# Substitutions in a nanobody against a putative Se/S carrier protein

The target is a bacterial protein annotated as containing a putative Se/S carrier protein-like domain, and the chain used here may be only one domain of it.

Target sequence: MEYLMAFGSTHRALKAEEVLRGYSIAFRLLPAPRALEPYCDLVISVKGEDLGAAMEALASGGVRPKSTYRKEGEGYVKV

Starting nanobody (VHH) sequence: QVQLVESGGGMVQPGGSLRLSCAASGFTSGDSIESWVRRAPGKGPEWVSTIRSKVGRTDYADSVKGRFTISRDNAKNTLYLQMNSLKPEDTALYYCAKLILRDDGVDTYWGQGTQVTVSS

In silico complex, binder last:
Amino acid sequence: MEYLMAFGSTHRALKAEEVLRGYSIAFRLLPAPRALEPYCDLVISVKGEDLGAAMEALASGGVRPKSTYRKEGEGYVKV
Amino acid sequence: QVQLVESGGGMVQPGGSLRLSCAASGFTSGDSIESWVRRAPGKGPEWVSTIRSKVGRTDYADSVKGRFTISRDNAKNTLYLQMNSLKPEDTALYYCAKLILRDDGVDTYWGQGTQVTVSS
Repeated sequence: MEYLMAFGSTHRALKAEEVLRGYSIAFRLLPAPRALEPYCDLVISVKGEDLGAAMEALASGGVRPKSTYRKEGEGYVKV
Repeated sequence: QVQLVESGGGMVQPGGSLRLSCAASGFTSGDSIESWVRRAPGKGPEWVSTIRSKVGRTDYADSVKGRFTISRDNAKNTLYLQMNSLKPEDTALYYCAKLILRDDGVDTYWGQGTQVTVSS
């Protein structure tokens, strides 16, 4: 199960990437999918099994996602 | 052989102005995000400003908002940072970064930096 985290700005997404690398969390930094492109430029993708650890790492690093989505088929459901 | 080269740094008195340039070469056309990041002596990197090339969206750190302006010249493939009302705390090595957006990832490139020193 794939989750996408959006941070509201490029700067915040890059800070989130730095935090996740510092905690050795598995993730990918991706351009926002077309459905999300009007709202953000970048997203961080994690597997469902890593979402909890990712959220804890981000909290410790002082950056919270603005929105989190679960990929379902061809679309995304805000969670 | 992609390359980013910053220029335009120097020494200036408080209240002065400088314009930084970041000339890009070797990049294919495409969607990208470009940023200025600075590193003050003894400090970690601090994000300054970002522009999304495709749509022209810009954003600034609170510490520079109203004083700095990011822009691009697409014909010259050059990124600019106009810095006005400079303060001693703006003293830093300024880097440009270019993020190339691909469907399966983001490639990040950095320049070598250009020094800005603001002092009496």

Residues are numbered sequentially along each chain, not by an antibody scheme. The site spans a target helix bearing T10, H11 and L14, hydrophobic strand residues L29, L30, P31 and L42, and an acidic loop residue, D41. Initially, binder W47, T50 and L99 rest on the helix, L101 and V106 lie on the strand surface, and I33 sits against target T10, D41 and L42. Binder R52 and R57 form salt bridges to target D41.

All structures and outcomes are computed, not measured, with each effect judged by comparing predicted interfaces. Every step makes substitutions in the parent sequence, meaning the best binder design so far.

Step 1. S32Y in CDR1 with D103E in CDR3 ranks worse than the parent sequence. S32 has no stable target contact, and D103 only grazes target L30. The variant cannot be placed reliably on the target, and these sparse contacts do not explain why.

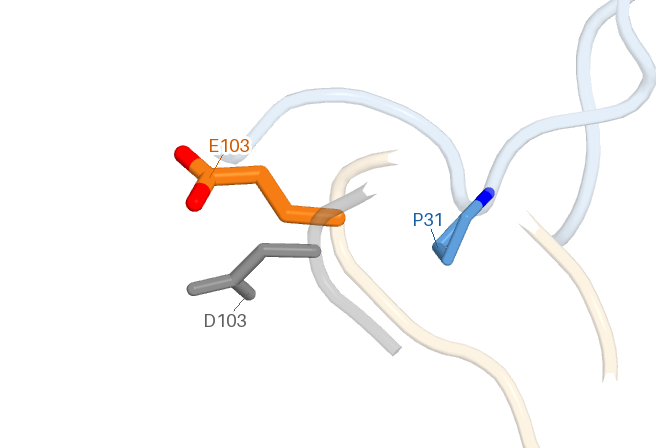
D103E is overlaid on the parent pose near target P31, with the old side chain gray, the new one orange and the target residue blue. In every panel, a dashed line is a polar contact in that particular model; the text goes by what most predictions agree on, which may be fewer bonds.

Step 2. I33T in CDR1 and R102W in CDR3 are together predicted to be harmful. In the parent, I33 lies against target T10, D41 and L42, while R102 brushes P31. No dependable binding geometry emerges, possibly because the smaller, more polar threonine covers less of that surface.

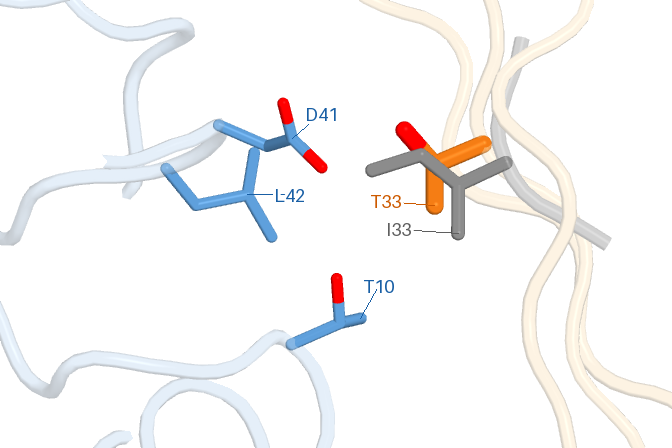
I33T is shown with target T10, D41 and L42.

Step 3. Combining S29F and G30S in CDR1, R52K in CDR2 and D103E in CDR3 gives a poorer predicted binder. Of the original residues, only R52 engages the target closely, through salt bridges to E37 and D41. Lysine keeps the charge but may not reproduce arginine's hydrogen-bond geometry. The variant's placement is uncertain, and any of the four substitutions could contribute.

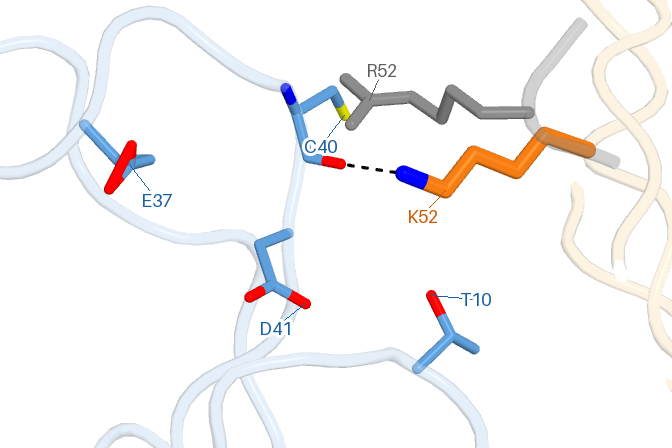
R52K is shown with target T10, E37, C40 and D41.

Step 4. With I33S and R102F, the nanobody is predicted to bind worse, and its orientation is unresolved. As in step 2, a small polar residue replaces the isoleucine against target T10, D41 and L42, and an aromatic one replaces the arginine near P31. Lost hydrophobic packing fits both results, although neither separates the two positions.

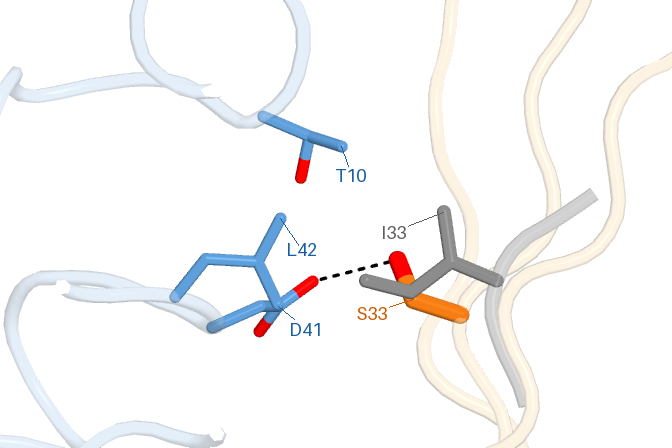
I33S appears beside target T10, D41 and L42.

Step 5. The CDR3 pair L101V and V106D ranks worse. In the parent, L101 rests on target P31, and V106 covers L29, L30 and P31. The new contacts cannot be read with confidence, but burying aspartate against this nonpolar stretch would probably be costly, and valine at 101 has less reach than leucine.

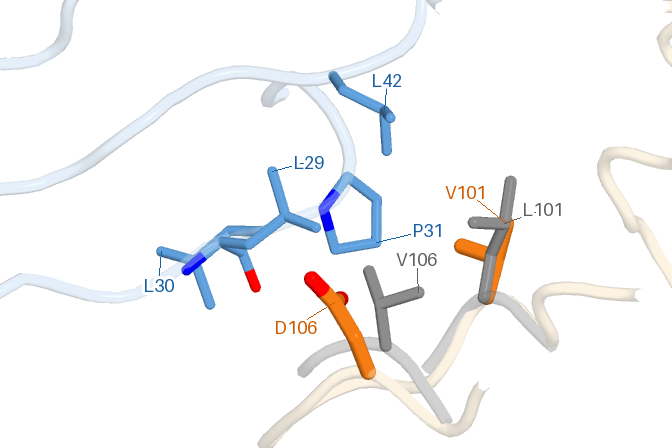
V106D and L101V are overlaid on the parent pose with target L29, L30, P31 and L42.

Step 6. R52Y in CDR2 with L99N in CDR3 is predicted to be harmful. Tyrosine cannot form the salt bridges that R52 makes to target E37 and D41, and asparagine replaces a leucine lying against target L14. Either change might account for the lack of a well-defined complex.

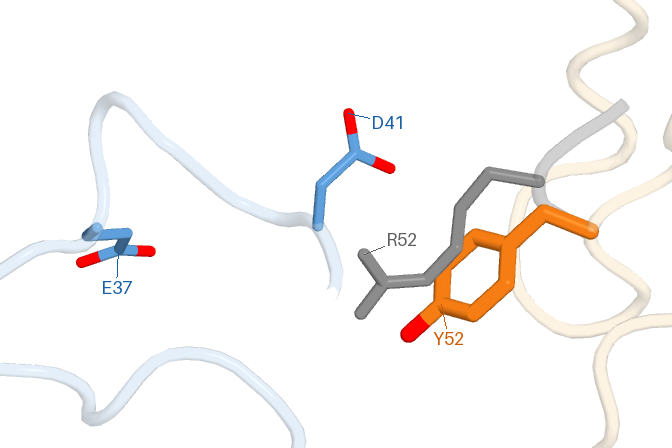
R52Y is shown with target E37 and D41.

Step 7. R52I and R102S make a poorer predicted binder, with no reliable placement. R102 only skims target P31, so position 52 is the likelier cause: isoleucine offers target E37 and D41 neither a positive charge nor a side-chain hydrogen bond.

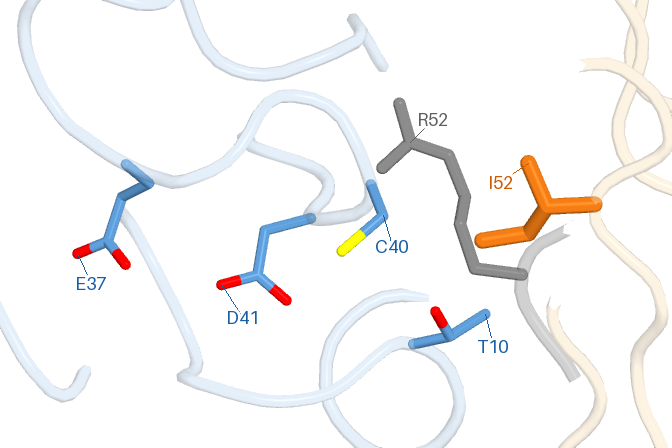
R52I appears among target T10, E37, C40 and D41.

Step 8. The CDR3 substitutions L101K and G105A rank worse, so the starting design remains the parent sequence. Lysine brings a charge where leucine meets target P31, and alanine restricts the backbone where glycine passes L29, L30 and P31. Either could disturb the loop, but the modelled complex is too uncertain to tell.

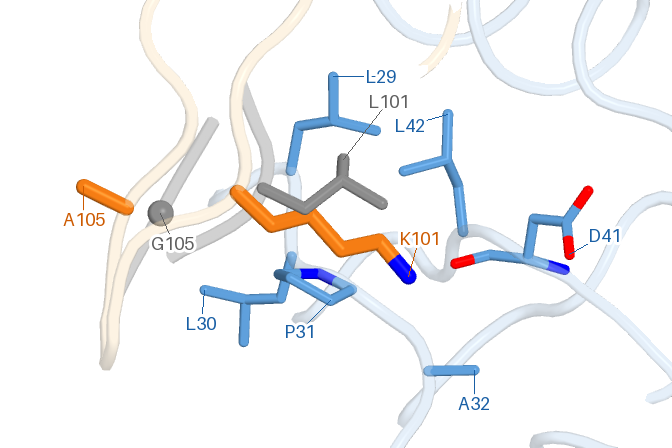
L101K and G105A are overlaid on the parent pose with target L29, L30, P31, A32, D41 and L42.

Step 9. The CDR3 substitutions G105R and T108R rank better, and both enter the parent sequence. Where T108 has no lasting contact, R108 forms a salt bridge to target E17, though near the like-charged R21. R105 remains peripheral, so this bridge is the more plausible source of the gain. Elsewhere, binder D59 gains a hydrogen bond to target S9, while binder W47 and L99 lose their packing against target H11 and L14, respectively.

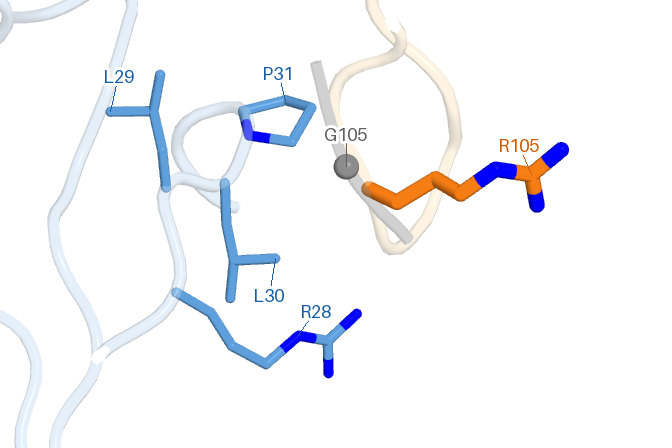
G105R is shown with target R28, L29, L30 and P31.

Step 10. R52N and V55T, both in CDR2, are predicted to be helpful and are carried forward. N52 stays against target D41, exchanging the salt bridge for a hydrogen bond, and binder I33 regains close contact with D41. Position 55 has no stable contact before or after. A compact hydrogen-bond donor apparently suits position 52, even without a charge.

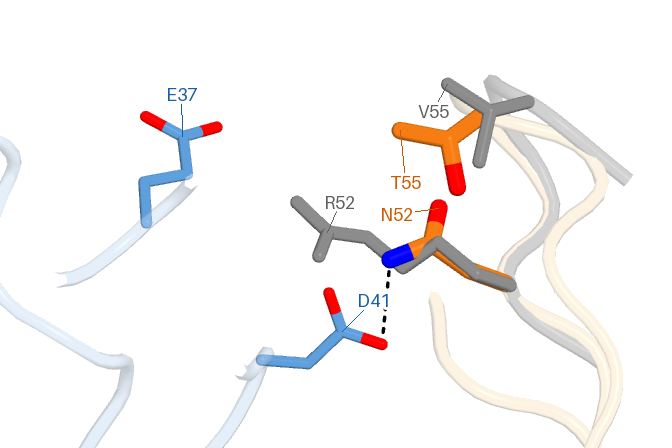
R52N and V55T are shown with target E37 and D41.

Step 11. L99Y, L101R, R105V and R108Q, all in CDR3, produce a much poorer predicted binder. Glutamine cannot keep the salt bridge to target E17, arginine puts a charge where L101 meets target P31, and tyrosine adds bulk near target L14, L29 and L42. With four substitutions and no trustworthy geometry, the cause cannot be assigned.

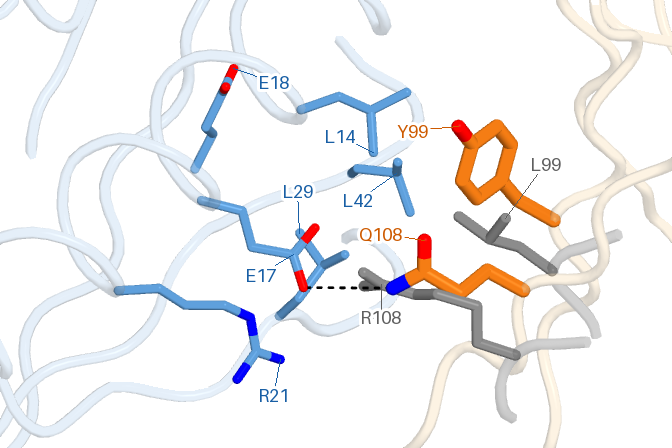
R108Q and L99Y appear with target L14, E17, E18, R21, L29 and L42.

Step 12. A variant carrying N52K, L101W, R102V and R105L ranks far worse and finds no clear position on the target. Lysine may be too long to reproduce the hydrogen bond from N52 to target D41, and tryptophan may crowd target P31. The two replaced arginines make only glancing contacts, though their loss could also matter.

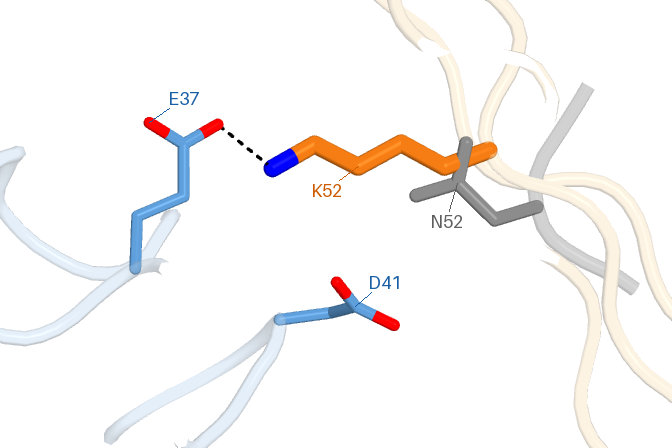
N52K is shown with target E37 and D41.

Step 13. D59L in CDR2 with V106A in CDR3 is predicted to be very harmful. In the parent, D59 lies against target H11 and hydrogen bonds to the backbone of T10 and H11, which a leucine side chain cannot do. Alanine offers target L29, L30 and P31 less surface than valine. The variant's placement is unresolved, perhaps because both regions suffer at once.

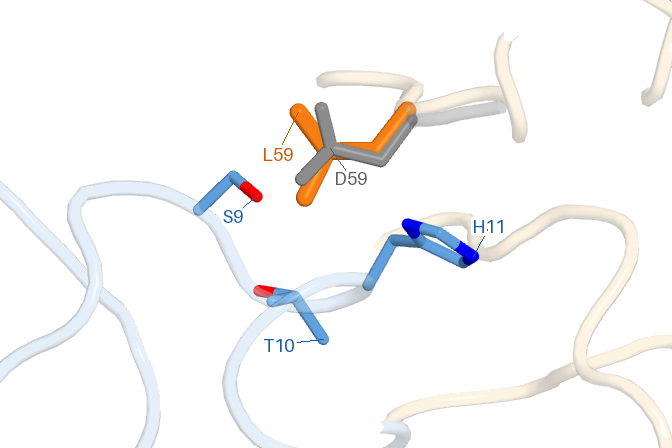
D59L is overlaid on the parent pose with target S9, T10 and H11.

Step 14. With R57Y in CDR2 and R102K in CDR3, the nanobody is predicted to bind worse. The salt bridge from R57 to target D41 disappears, and Y57 merely brushes S9, while K102 grazes P31 as arginine does. Binder W47 also loses a hydrogen bond to target E18, and binder A61 its packing against H11. In this setting, tyrosine seems to offer little in return.

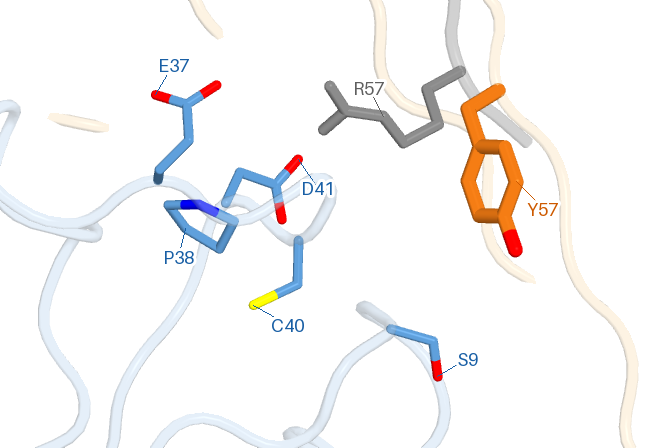
R57Y is shown with target S9, E37, P38, C40 and D41.

Step 15. L99G with R108K ranks far worse. K108 preserves the salt bridge to target E17, whereas G99 gives up light contacts with L14, L29 and L42. Binder I33 and D59 lose packing against target T10 and H11, and W47 loses its hydrogen bond to E18. New contacts from binder W47 to target H11, and from K54 and R57 to target E37, evidently do not compensate. Glycine may loosen CDR3 and let the interface shift.

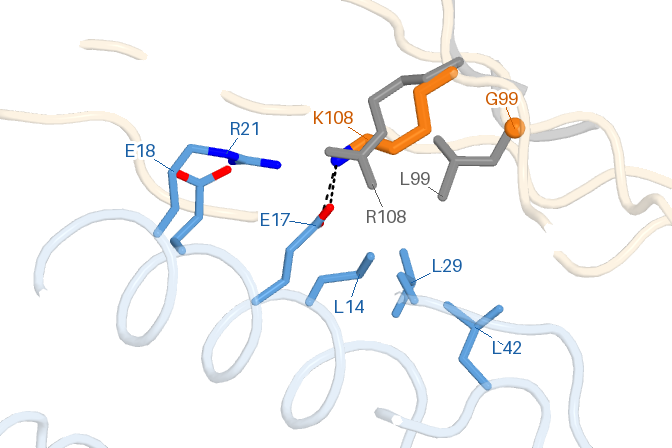
R108K and L99G appear with target L14, E17, E18, R21, L29 and L42.

Step 16. G30S, S32Y, R57Y and L99Q together rank far better, and all four join the parent sequence. Y57 gives up the salt bridge to target D41 but now lies against S9 and T10, hydrogen bonding to the backbone of T10 and H11. S30, Y32 and Q99 make no stable target contact. Binder P45 settles against target E18 and binder T50 moves from T10 to L14, while I33 loses its packing on T10 and W47 a backbone hydrogen bond to H11. R57Y, S32Y and G30S each occur in earlier, lower-ranked variants, so the gain probably depends on context, with the other substitutions perhaps helping to seat Y57.

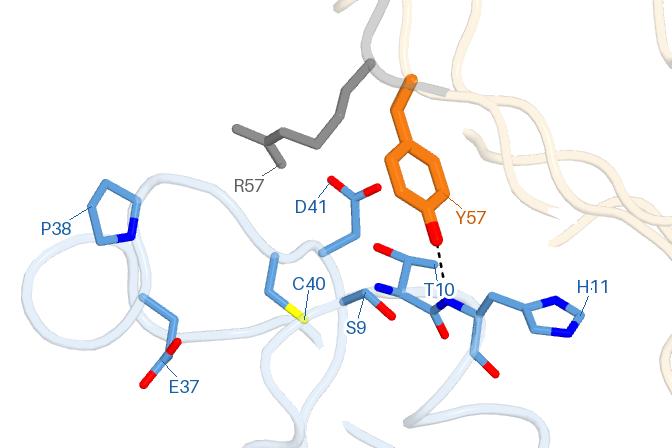
R57Y is shown with target S9, T10, H11, E37, P38, C40 and D41.

Step 17. R105F and R108L yield a much poorer predicted binder whose orientation is uncertain. R105 only skims target L30 and P31, whereas R108 pairs with E17. Removing that salt bridge is a reasonable explanation, consistent with step 11, although both steps also alter position 105.

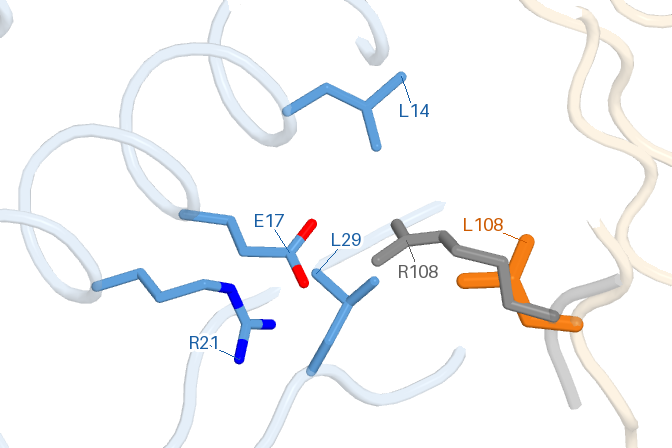
R108L is overlaid on the parent pose with target L14, E17, R21 and L29.

Step 18. D59N with L101N is predicted to bind far worse, with no reliable geometry. In the parent, D59 rests against target H11, and L101 lightly touches P31, D41 and L42. An acidic side chain may suit the start of the target helix, and leucine may support the CDR3 loop, but the contacts alone do not explain so large a drop.

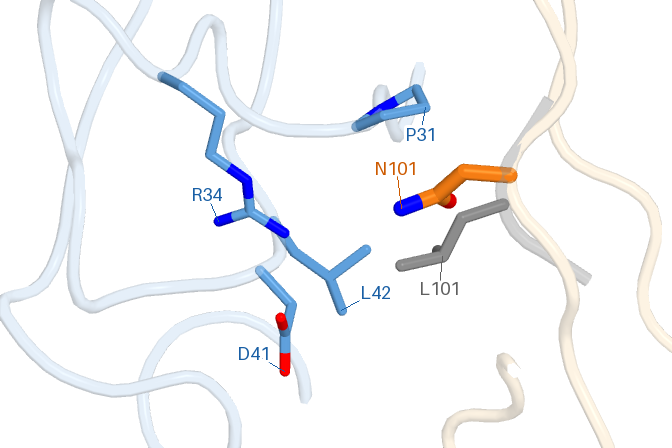
L101N is overlaid on the parent pose with target P31, R34, D41 and L42.

Step 19. Y57F and V106T are together predicted to be very harmful. Phenylalanine lacks the hydroxyl with which Y57 can bond to the backbone of target T10 and H11. Threonine adds a hydroxyl where V106 meets the nonpolar L29, L30 and P31. Side-chain shapes change little, yet no convincing complex forms in the model, suggesting that polarity matters at one or both positions.

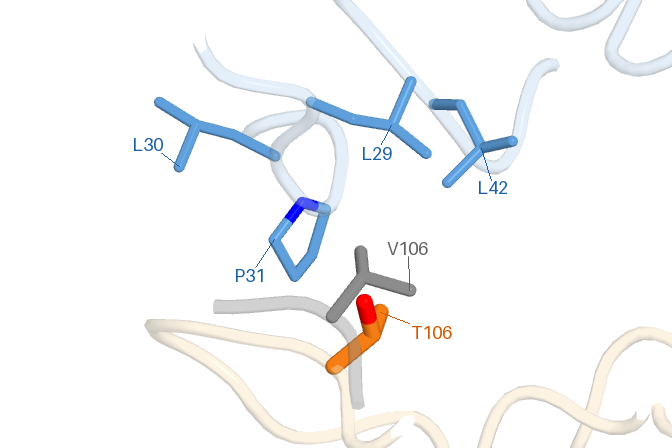
V106T is overlaid on the parent pose with target L29, L30, P31 and L42.

The best design overall comes from step 16. It carries G30S, S32Y, R52N, V55T, R57Y, L99Q, G105R and T108R, ranks far better than the start, and has a confidently predicted interface.

Final sequence: QVQLVESGGGMVQPGGSLRLSCAASGFTSSDYIESWVRRAPGKGPEWVSTINSKTGYTDYADSVKGRFTISRDNAKNTLYLQMNSLKPEDTALYYCAKQILRDDRVDRYWGQGTQVTVSS

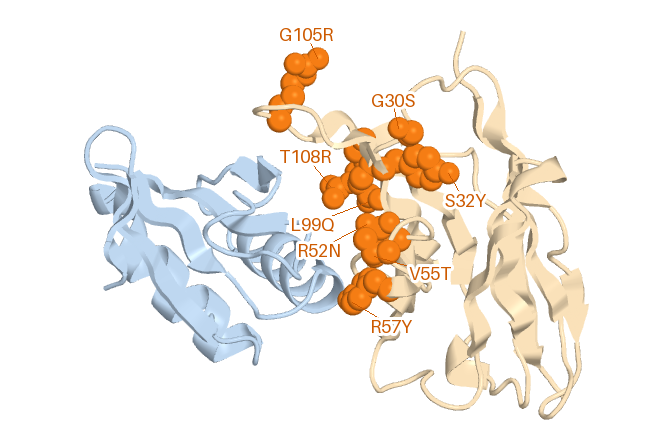
The final complex has the target in pale blue, the binder in pale orange and the side chains that differ from the start as orange spheres.

Against this target, the predictions favor aliphatic side chains over the strands, with binder V106 on target L29, L30 and P31, and binder I33 on L42 and the adjacent D41. They favor a compact hydrogen-bond donor, N52, facing target D41, and a positive residue, R108, facing target E17. At the start of the helix, they favor binder D59 against target H11 and a tyrosine at 57 that both packs and bonds to the backbone, when accompanied by S30, Y32 and Q99. Binder framework residues P45 and W47, together with T50, cover target L14 and E18, and binder D104 adds a backbone hydrogen bond to target R28.

The predictions disfavor variants with small polar residues at binder position 33, smaller or polar residues at 106, lysine, tyrosine or isoleucine at 52, or glycine at 99. They also disfavor those that replace D59 or L101, neutralize R108 or remove the hydroxyl of Y57. Because every step combines substitutions, these preferences for individual positions remain inferences.